# A nanobody against a YdhG-like protein, swap by swap

Our target was a YdhG-like domain-containing protein from the Bacteroidota/Chlorobiota group.

Target sequence: MDAVEAYILDLEEPQRSILEYLHQLLLSHPEVTCQIRYKIPFYSRKKWVCYTNPREGGIELAFIQGAELSNEQGLLQARGRKMVTGVVFQSVGDIPEAALLEVIQEALLLDEVAPYNGPKRKKRKR

Starting nanobody, numbered sequentially along the chain: EVQLVESGGGLVQAGDSLRLSCTASGRTLSIYAIAWFRQAPGKEREFVSVIYKLRGTTDYADSVRGRFSISADSAKNTVYLQMNSLKPEDTAVYYCAVNVRPSLRPLLSPSDYQHWGQGTQVTVSS

Predicted structure:
């Protein structure tokens, strides 16, 4: 069993159903992959795009470059963060499928076209 | 790019049991749901059963509920349809289908599924 799938199946409802949908919707996009980082699912294509995290009894979908997204759908909130914005779903019925898909597609386009700072390796701190 | 191969069809008598198999290959990580549909001569393709890959939740058409059981072996990317108490009305070509574009609506229509197997004939004589 994949580590991300195990994470999802260990959640209680409604979080499990919400995350199952979000997970598969994100993976339906070409070259999107997922891995557990900081004990939660992170999604990437070129760079890190978004993550999902239990919050307030639901699931937050948070976009790492969220402040640079248009937010024309009005779904995303910063919640005190400078760059990250996200949305919390309390149930599968709360999910606005078409609007969410637009946000995801914009985030993937941003990932493709965002400025590249060059191939610098991060220095690791001990 | 999911490929599906069904097997297990045949000729049986009313009251008998039969097990169908559907094996998926290719981009199987993108599969959200796997379903069985059937098509009798002169009729439209109709929903039989669905299993949602990650949660294992199942649903059935009313005409087969209690007689048919859908299950999955994730390690083999294989879905089974156990058909018990078969009736002549169950005679049809049975198709396996996969959904790779998640939706929160029930996935009961052929248009909800993007990849299809070749079909396997089930014939139930009286």
């Amino acid at each position: 069993m994949d580590a991300v799938e195990a994470y999802i199946l260990d959640l209680e409802e409604p979080q499990r159903s919400i995350l199952e949908y979000l997970h598969q919707l994100l993976l339906s996009h070409p070259e999107v992959t997922c891995q557990i980082r900081y004990k939660i699912p992170f999604y990437s294509r070129k760079k890190w795009v978004c993550y999902t995290n239990p919050r307030e009894g639901g699931i937050e979908l948070a976009f790492i470059q969220g402040a640079e997204l248009s937010n024309e759908q009005g779904l995303l909130q910063a919640r005190g963060r400078k760059m990250v914005t996200g949305v919390v779903f309390q149930s599968v019925g709360d999910i606005p499928e078409a609007a969410l898909l637009e946000v995801i597609q914009e985030a993937l386009l941003l990932d493709e076209v965002a400025p590249y700072n060059g191939p610098k390796r991060k220095k690791r701190k001990r | 790019e999911v490929q599906l191969v069904e097997s297990g069809g045949g000729l049986v008598q009313a009251g008998d049991s039969l097990r169908l198999s559907c094996t998926a290959s290719g981009r199987t990580l993108s599969i959200y749901a796997i379903a069985w549909f059937r098509q009798a001569p002169g009729k439209e393709r109709e929903f039989v059963s669905v299993i949602y890959k990650l949660r294992g939740t199942t649903d059935y058409a009313d005409s087969v509920r209690g007689r048919f059981s859908i299950s999955a072996d994730s390690a083999k990317n294989t879905v089974y349809l156990q058909m018990n108490s078969l009736k002549p009305e169950d005679t049809a070509v049975y198709y396996c289908a996969v959904n790779v574009r998640p939706s929160l609506r029930p996935l009961l229509s052929p248009s909800d599924y993007q990849h299809w197997g070749q079909g396997t004939q089930v014939t139930v004589s009286s």

Every verdict on binding came from a predicted interface, so the structures and outcomes alike were computed, never measured.

## 1. L29R, S30A and L54I

The candidate carrying L29R, S30A and L54I was predicted to bind the target far better than the start. In CDR1, Leu29 had only grazed the target's Gln24 and Leu27, whereas Arg29 formed a salt bridge with its Asp2. Ala30 brushed Gln24, as serine had, and also Leu27. In CDR2, Ile54 kept leucine's packing against the target's Glu5, Ile8, Leu9 and Glu20, and added Gln24.

The new charge pair was a tempting explanation, but the swaps came together, so none could take the credit. This became our template, the design that received the next swaps.

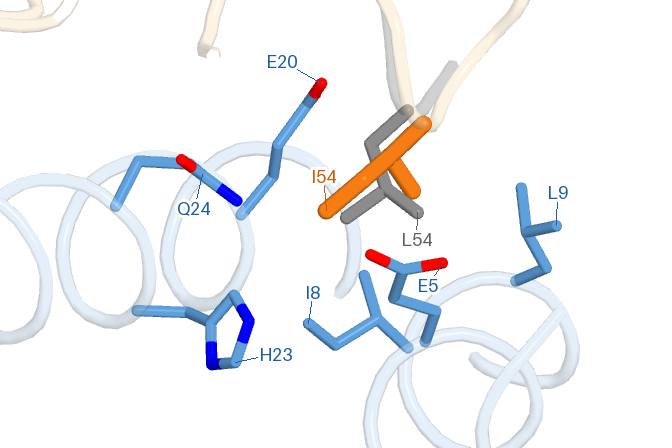
L54I beside the target's Glu5, Ile8, Leu9, Glu20 and Gln24, with the old side chain gray, the new one orange and target residues blue. Throughout, dashed lines are the polar contacts of just the one model drawn; the text follows the consensus of the predictions, so the two can differ.

## 2. R29Y, I54V and P102E

Introducing R29Y, I54V and P102E sharply lowered predicted binding. No reliable placement on the target emerged, so we could reason only from the old contacts. Tyrosine lacked the charge to pair with the target's Asp2, and valine offered less packing surface than Ile54. Glutamate put a charge in CDR3 where Pro102 had rested against the target's Tyr21, Gln24 and Leu25. Any of these could have hurt, and we kept the template.

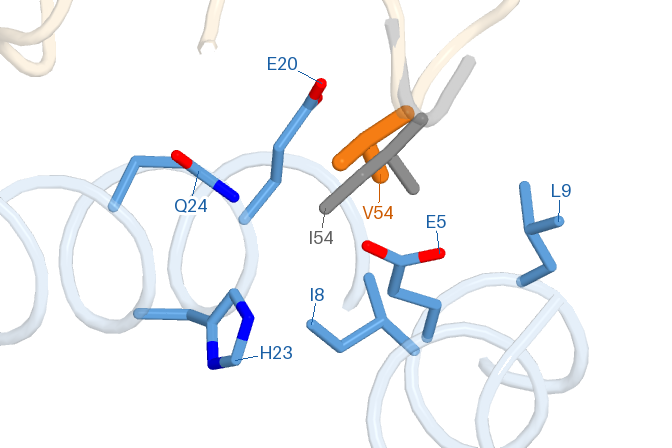
I54V laid onto the earlier design's pose, near the target's Glu5, Ile8, Leu9, Glu20 and Gln24.

## 3. L107V

Edited by L107V, the binder was expected to hold the target more strongly. Neither leucine nor valine at this CDR3 position made lasting contact with the target, and elsewhere the binder's Tyr32 stopped packing against the target's Glu20. The contacts did not explain the gain, though an effect on the loop's shape was conceivable. Val107 joined the template.

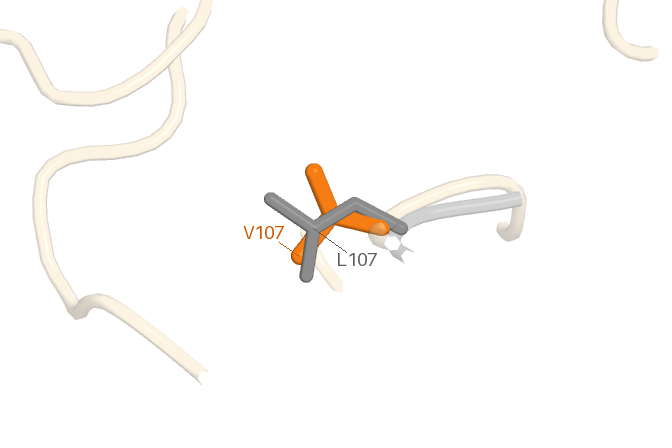
L107V, with no target residue close enough to be drawn.

## 4. I31V, R55Y and L104Q

Relative to the template, I31V, R55Y and L104Q seemed to strongly disfavor the modelled complex. Its geometry was too uncertain to read. In the template, Ile31 had only skimmed the target's Gln24, but Arg55 had packed against Glu20 and formed a salt bridge with it. Leu104 had nestled against the target's Tyr21, Val92 and Glu97.

Removing a positive charge beside an acid and making a greasy contact polar were both plausible costs, though we could not separate the swaps. None was kept.

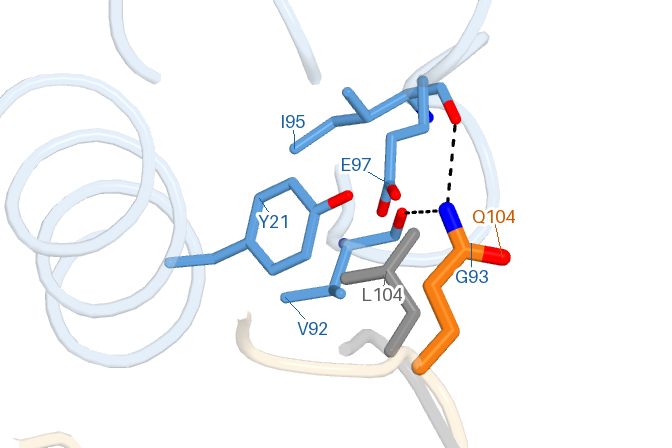
L104Q near the target's Tyr21, Val92, Ile95 and Glu97.

## 5. Y32F

The prediction for Y32F was reduced affinity. This CDR1 swap removed just a hydroxyl, and the ring packed against the target's Gln24 both before and after. Perhaps the hydroxyl suited those polar surroundings, but the contacts showed no cause. Tyr32 stayed.

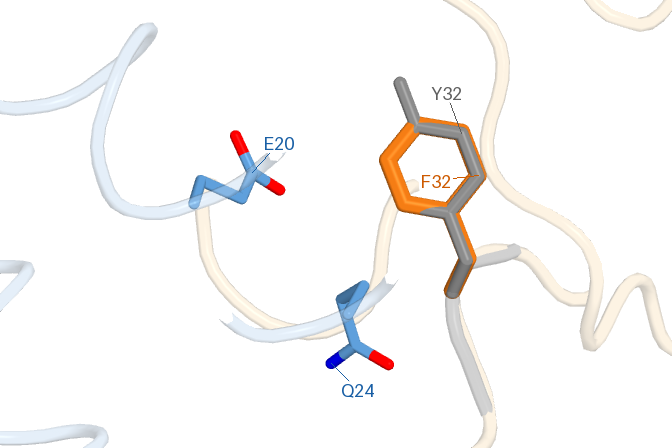
Y32F beside the target's Glu20 and Gln24.

## 6. R29H

The R29H candidate was a far worse predicted binder than the template. Arg29 had been making its salt bridge to the target's Asp2, along with a hydrogen bond to the backbone of Cys34. With histidine, the binder found no dependable position. This swap came alone, so we could pin the loss on it: a shorter, mostly uncharged side chain probably could not do arginine's job. We kept Arg29.

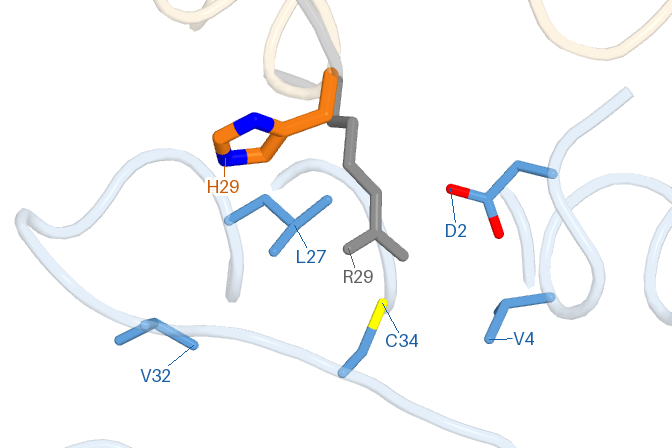
R29H laid onto the earlier design's pose, near the target's Asp2, Val4, Leu27, Val32 and Cys34.

## 7. R27I, R29V and R55H

The candidate with R27I, R29V and R55H bound far worse, by prediction, and yielded no trustworthy arrangement. In the template, CDR1's Arg27 had hydrogen-bonded to the target's backbone at Leu27, His29 and Val32, something an isoleucine side chain could not do. Val29 could not replace the bonds to the target's Asp2 and Cys34, and His55 was a poor stand-in for the charge facing Glu20. The blame could not be divided, and the template kept all these arginines.

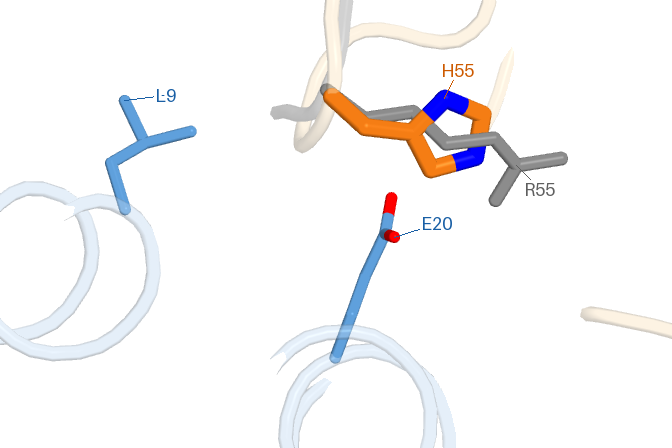
R55H laid onto the earlier design's pose, near the target's Leu9 and Glu20.

## 8. I54F

Introducing I54F cut computed binding steeply. Phenylalanine kept isoleucine's partners on the target, Glu5, Ile8, Leu9, Glu20 and Gln24, and even reached His23. But the binder's Arg27 lost its hydrogen bond to the backbone of His29, and Arg55 stopped packing against Glu20. The bulky ring may have been accommodated at other residues' expense, so touching more of the target was no guarantee of a better fit. Ile54 remained.

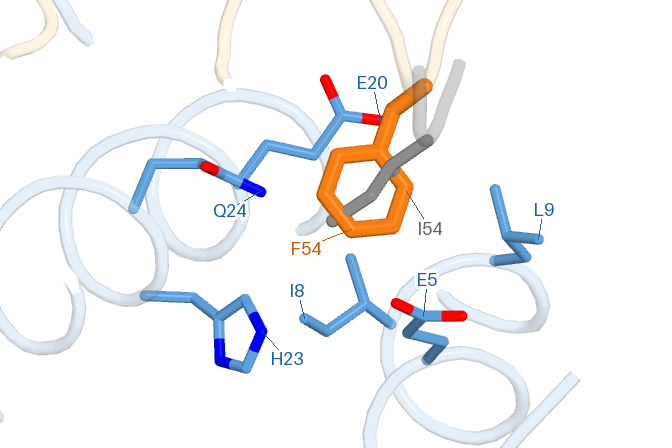
I54F among the target's Glu5, Ile8, Leu9, Glu20, His23 and Gln24.

## 9. P102L

With P102L, the binder was expected to hold the target much less strongly. Proline had lain against Tyr21, Gln24 and Leu25 on a target helix, while the leucine candidate could not be placed with any certainty. Being hydrophobic was apparently not enough here. Proline's compact shape, or its restraint on the CDR3 backbone, probably mattered, which would also fit the earlier candidate with glutamate. We kept Pro102.

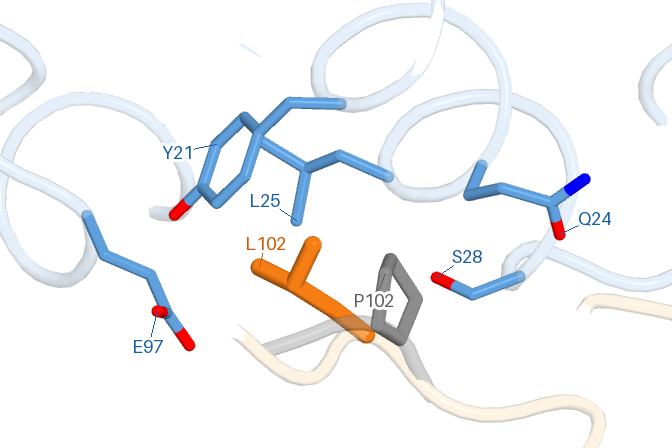
P102L near the target's Tyr21, Gln24, Leu25, Ser28 and Glu97.

## 10. R29N, V100L and S103N

Against the template, R29N, V100L and S103N appeared to heavily disfavor complex formation in the prediction. Asn29 merely brushed the target's Asp2 and Leu27, without the salt bridge or the bond to Cys34. In CDR3, Leu100 added a light touch on Gln24 to valine's on Ser28, and Asn103 lost serine's faint contact with Tyr21 and Glu97.

Elsewhere, the binder's Arg55 gained a hydrogen bond to Ser17 but stopped packing on Glu20, while Ile54 drew away from Glu20 and Gln24. Losing Arg29 was a likely contributor, though it was not isolated here. The template stood.

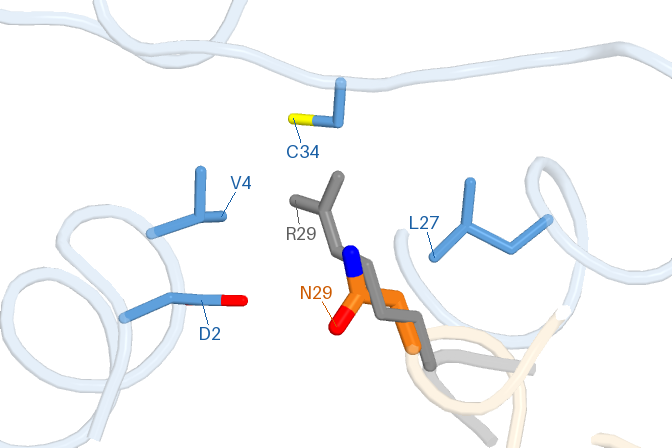
R29N near the target's Asp2, Val4, Leu27 and Cys34.

## 11. I31L

The computed verdict on I31L was a large loss of affinity. Ile31 had made only glancing contact with the target's Gln24, and Leu31 actually gained a backbone hydrogen bond to it, so the contacts did not account for the result. Isoleucine's particular branching may have helped shape CDR1. It stayed in the template.

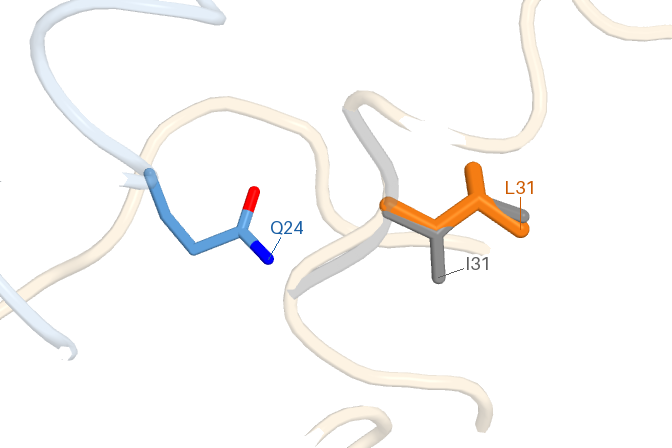
I31L beside the target's Gln24.

## 12. R29Q

The R29Q candidate was modelled as a much poorer binder than the template. Glutamine only grazed the target's Asp2, Gln24 and Leu27, replacing neither the salt bridge nor the bond to Cys34. The binder's Arg27 also lost its bond to the backbone of His29, and Ile54 its packing on Gln24. Together with histidine, this suggested that polarity alone was insufficient, and that the site called for arginine's charge and reach. Arg29 was retained.

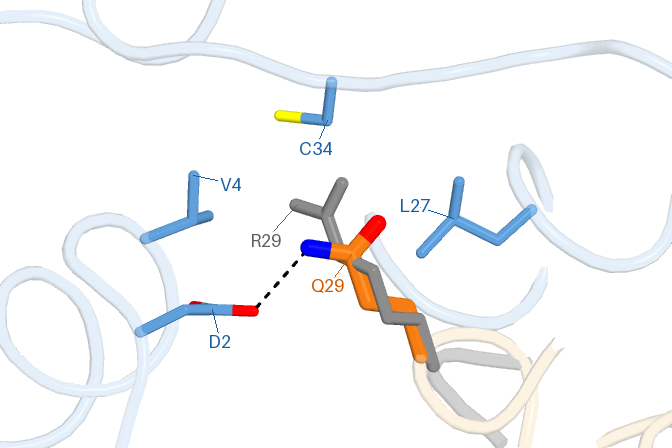
R29Q near the target's Asp2, Val4, Leu27 and Cys34.

## 13. A30E

The A30E candidate bound far worse, according to the prediction. Alanine had sat lightly against the target's Gln24 and Leu27, and with glutamate no convincing complex emerged. A larger, charged side chain may have crowded that spot, or been unwelcome on a target face already rich in acids. We kept Ala30.

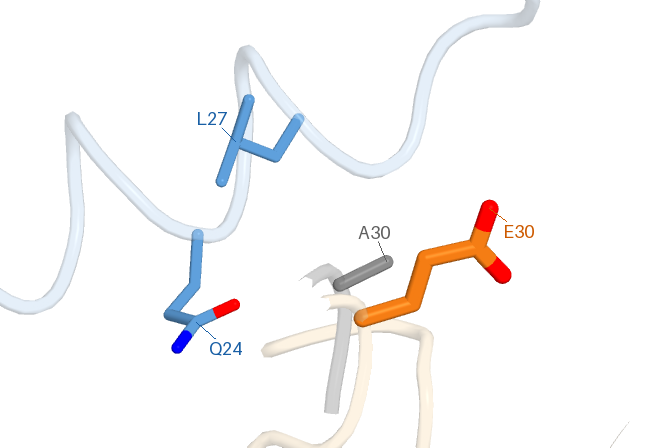
A30E beside the target's Gln24 and Leu27.

## 14. K53R

Introducing K53R raised predicted binding. In CDR2, Lys53 had formed a salt bridge with the target's Glu5. Arginine preserved it and added a hydrogen bond to Gln24, while the binder's Arg29 gained a backbone hydrogen bond to the same glutamine. Arginine's broad, branched tip probably let it serve both partners at once. Arg53 entered the template.

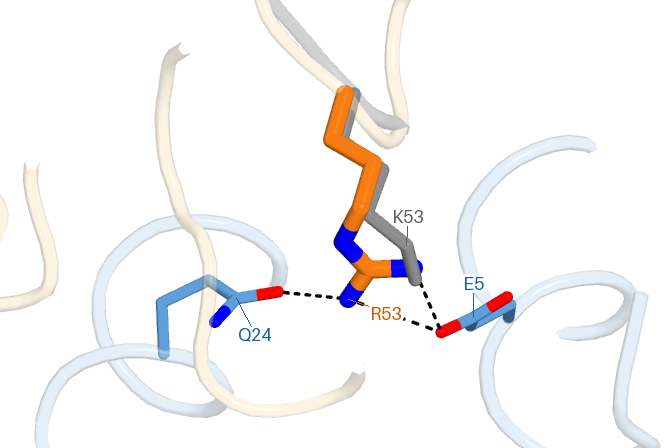
K53R with the target's Glu5 and Gln24.

## 15. Y32I

Edited by Y32I, the binder was expected to grip the target far less strongly. Isoleucine still packed against the target's Gln24, but the binder shifted. Arg29 and Arg53 lost their hydrogen bonds to Gln24, and Ile54 lost its packing on the target's Ile8. Since phenylalanine had also fallen short, both the ring and the hydroxyl of tyrosine may have helped seat the binder. Tyr32 stayed.

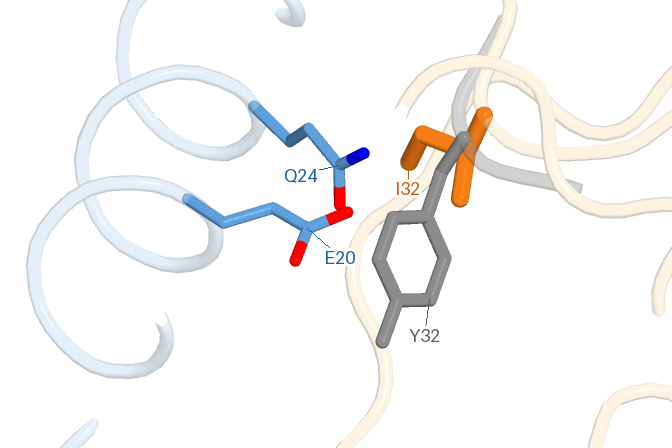
Y32I beside the target's Glu20 and Gln24.

## The resulting design

The best design carried L29R, S30A, K53R, L54I and L107V. It was predicted to bind far better than the start, with a confidently modelled interface.

Final sequence: EVQLVESGGGLVQAGDSLRLSCTASGRTRAIYAIAWFRQAPGKEREFVSVIYRIRGTTDYADSVRGRFSISADSAKNTVYLQMNSLKPEDTAVYYCAVNVRPSLRPVLSPSDYQHWGQGTQVTVSS

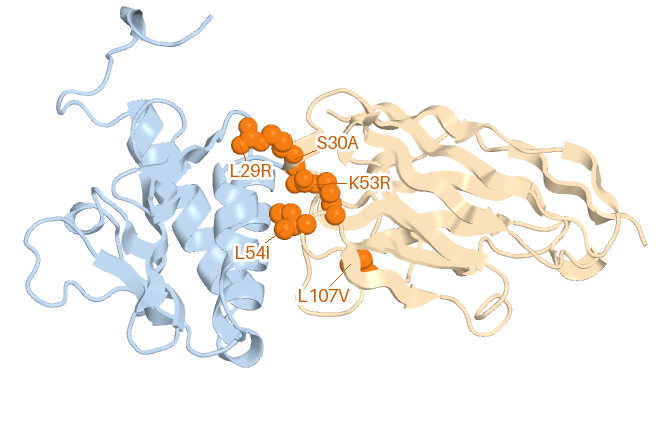
The whole final complex, with the target pale blue, the binder pale orange and the side chains that differ from the start as orange spheres.

## What this target wants

The predictions favored arginines facing the target's acids: the binder's Arg29 with Asp2, Arg53 with Glu5 and Arg55 with Glu20, plus Arg27 bonding to the target's backbone. The evidence was firmest at 29 and 53, which were tested singly.

They also favored closely fitted nonpolar side chains: Ile54 by the target's Ile8 and Leu9, Pro102 on Tyr21 and Leu25, and Leu104 against Tyr21, Val92 and Ile95, although Leu104 was never changed alone. The target's Gln24 was a hub, hydrogen-bonded by Arg53 and the backbones of Arg29 and Ala30, with Tyr32 packed against it. Ile31 and Val107 were preferred for reasons the contacts did not reveal.

The things to avoid, by these predictions, were losing the charge at 29, an acid at 30, an aromatic ring at 54, and replacing Tyr32 or Pro102. Even a swap as mild as isoleucine to leucine at 31 carried a large computed cost.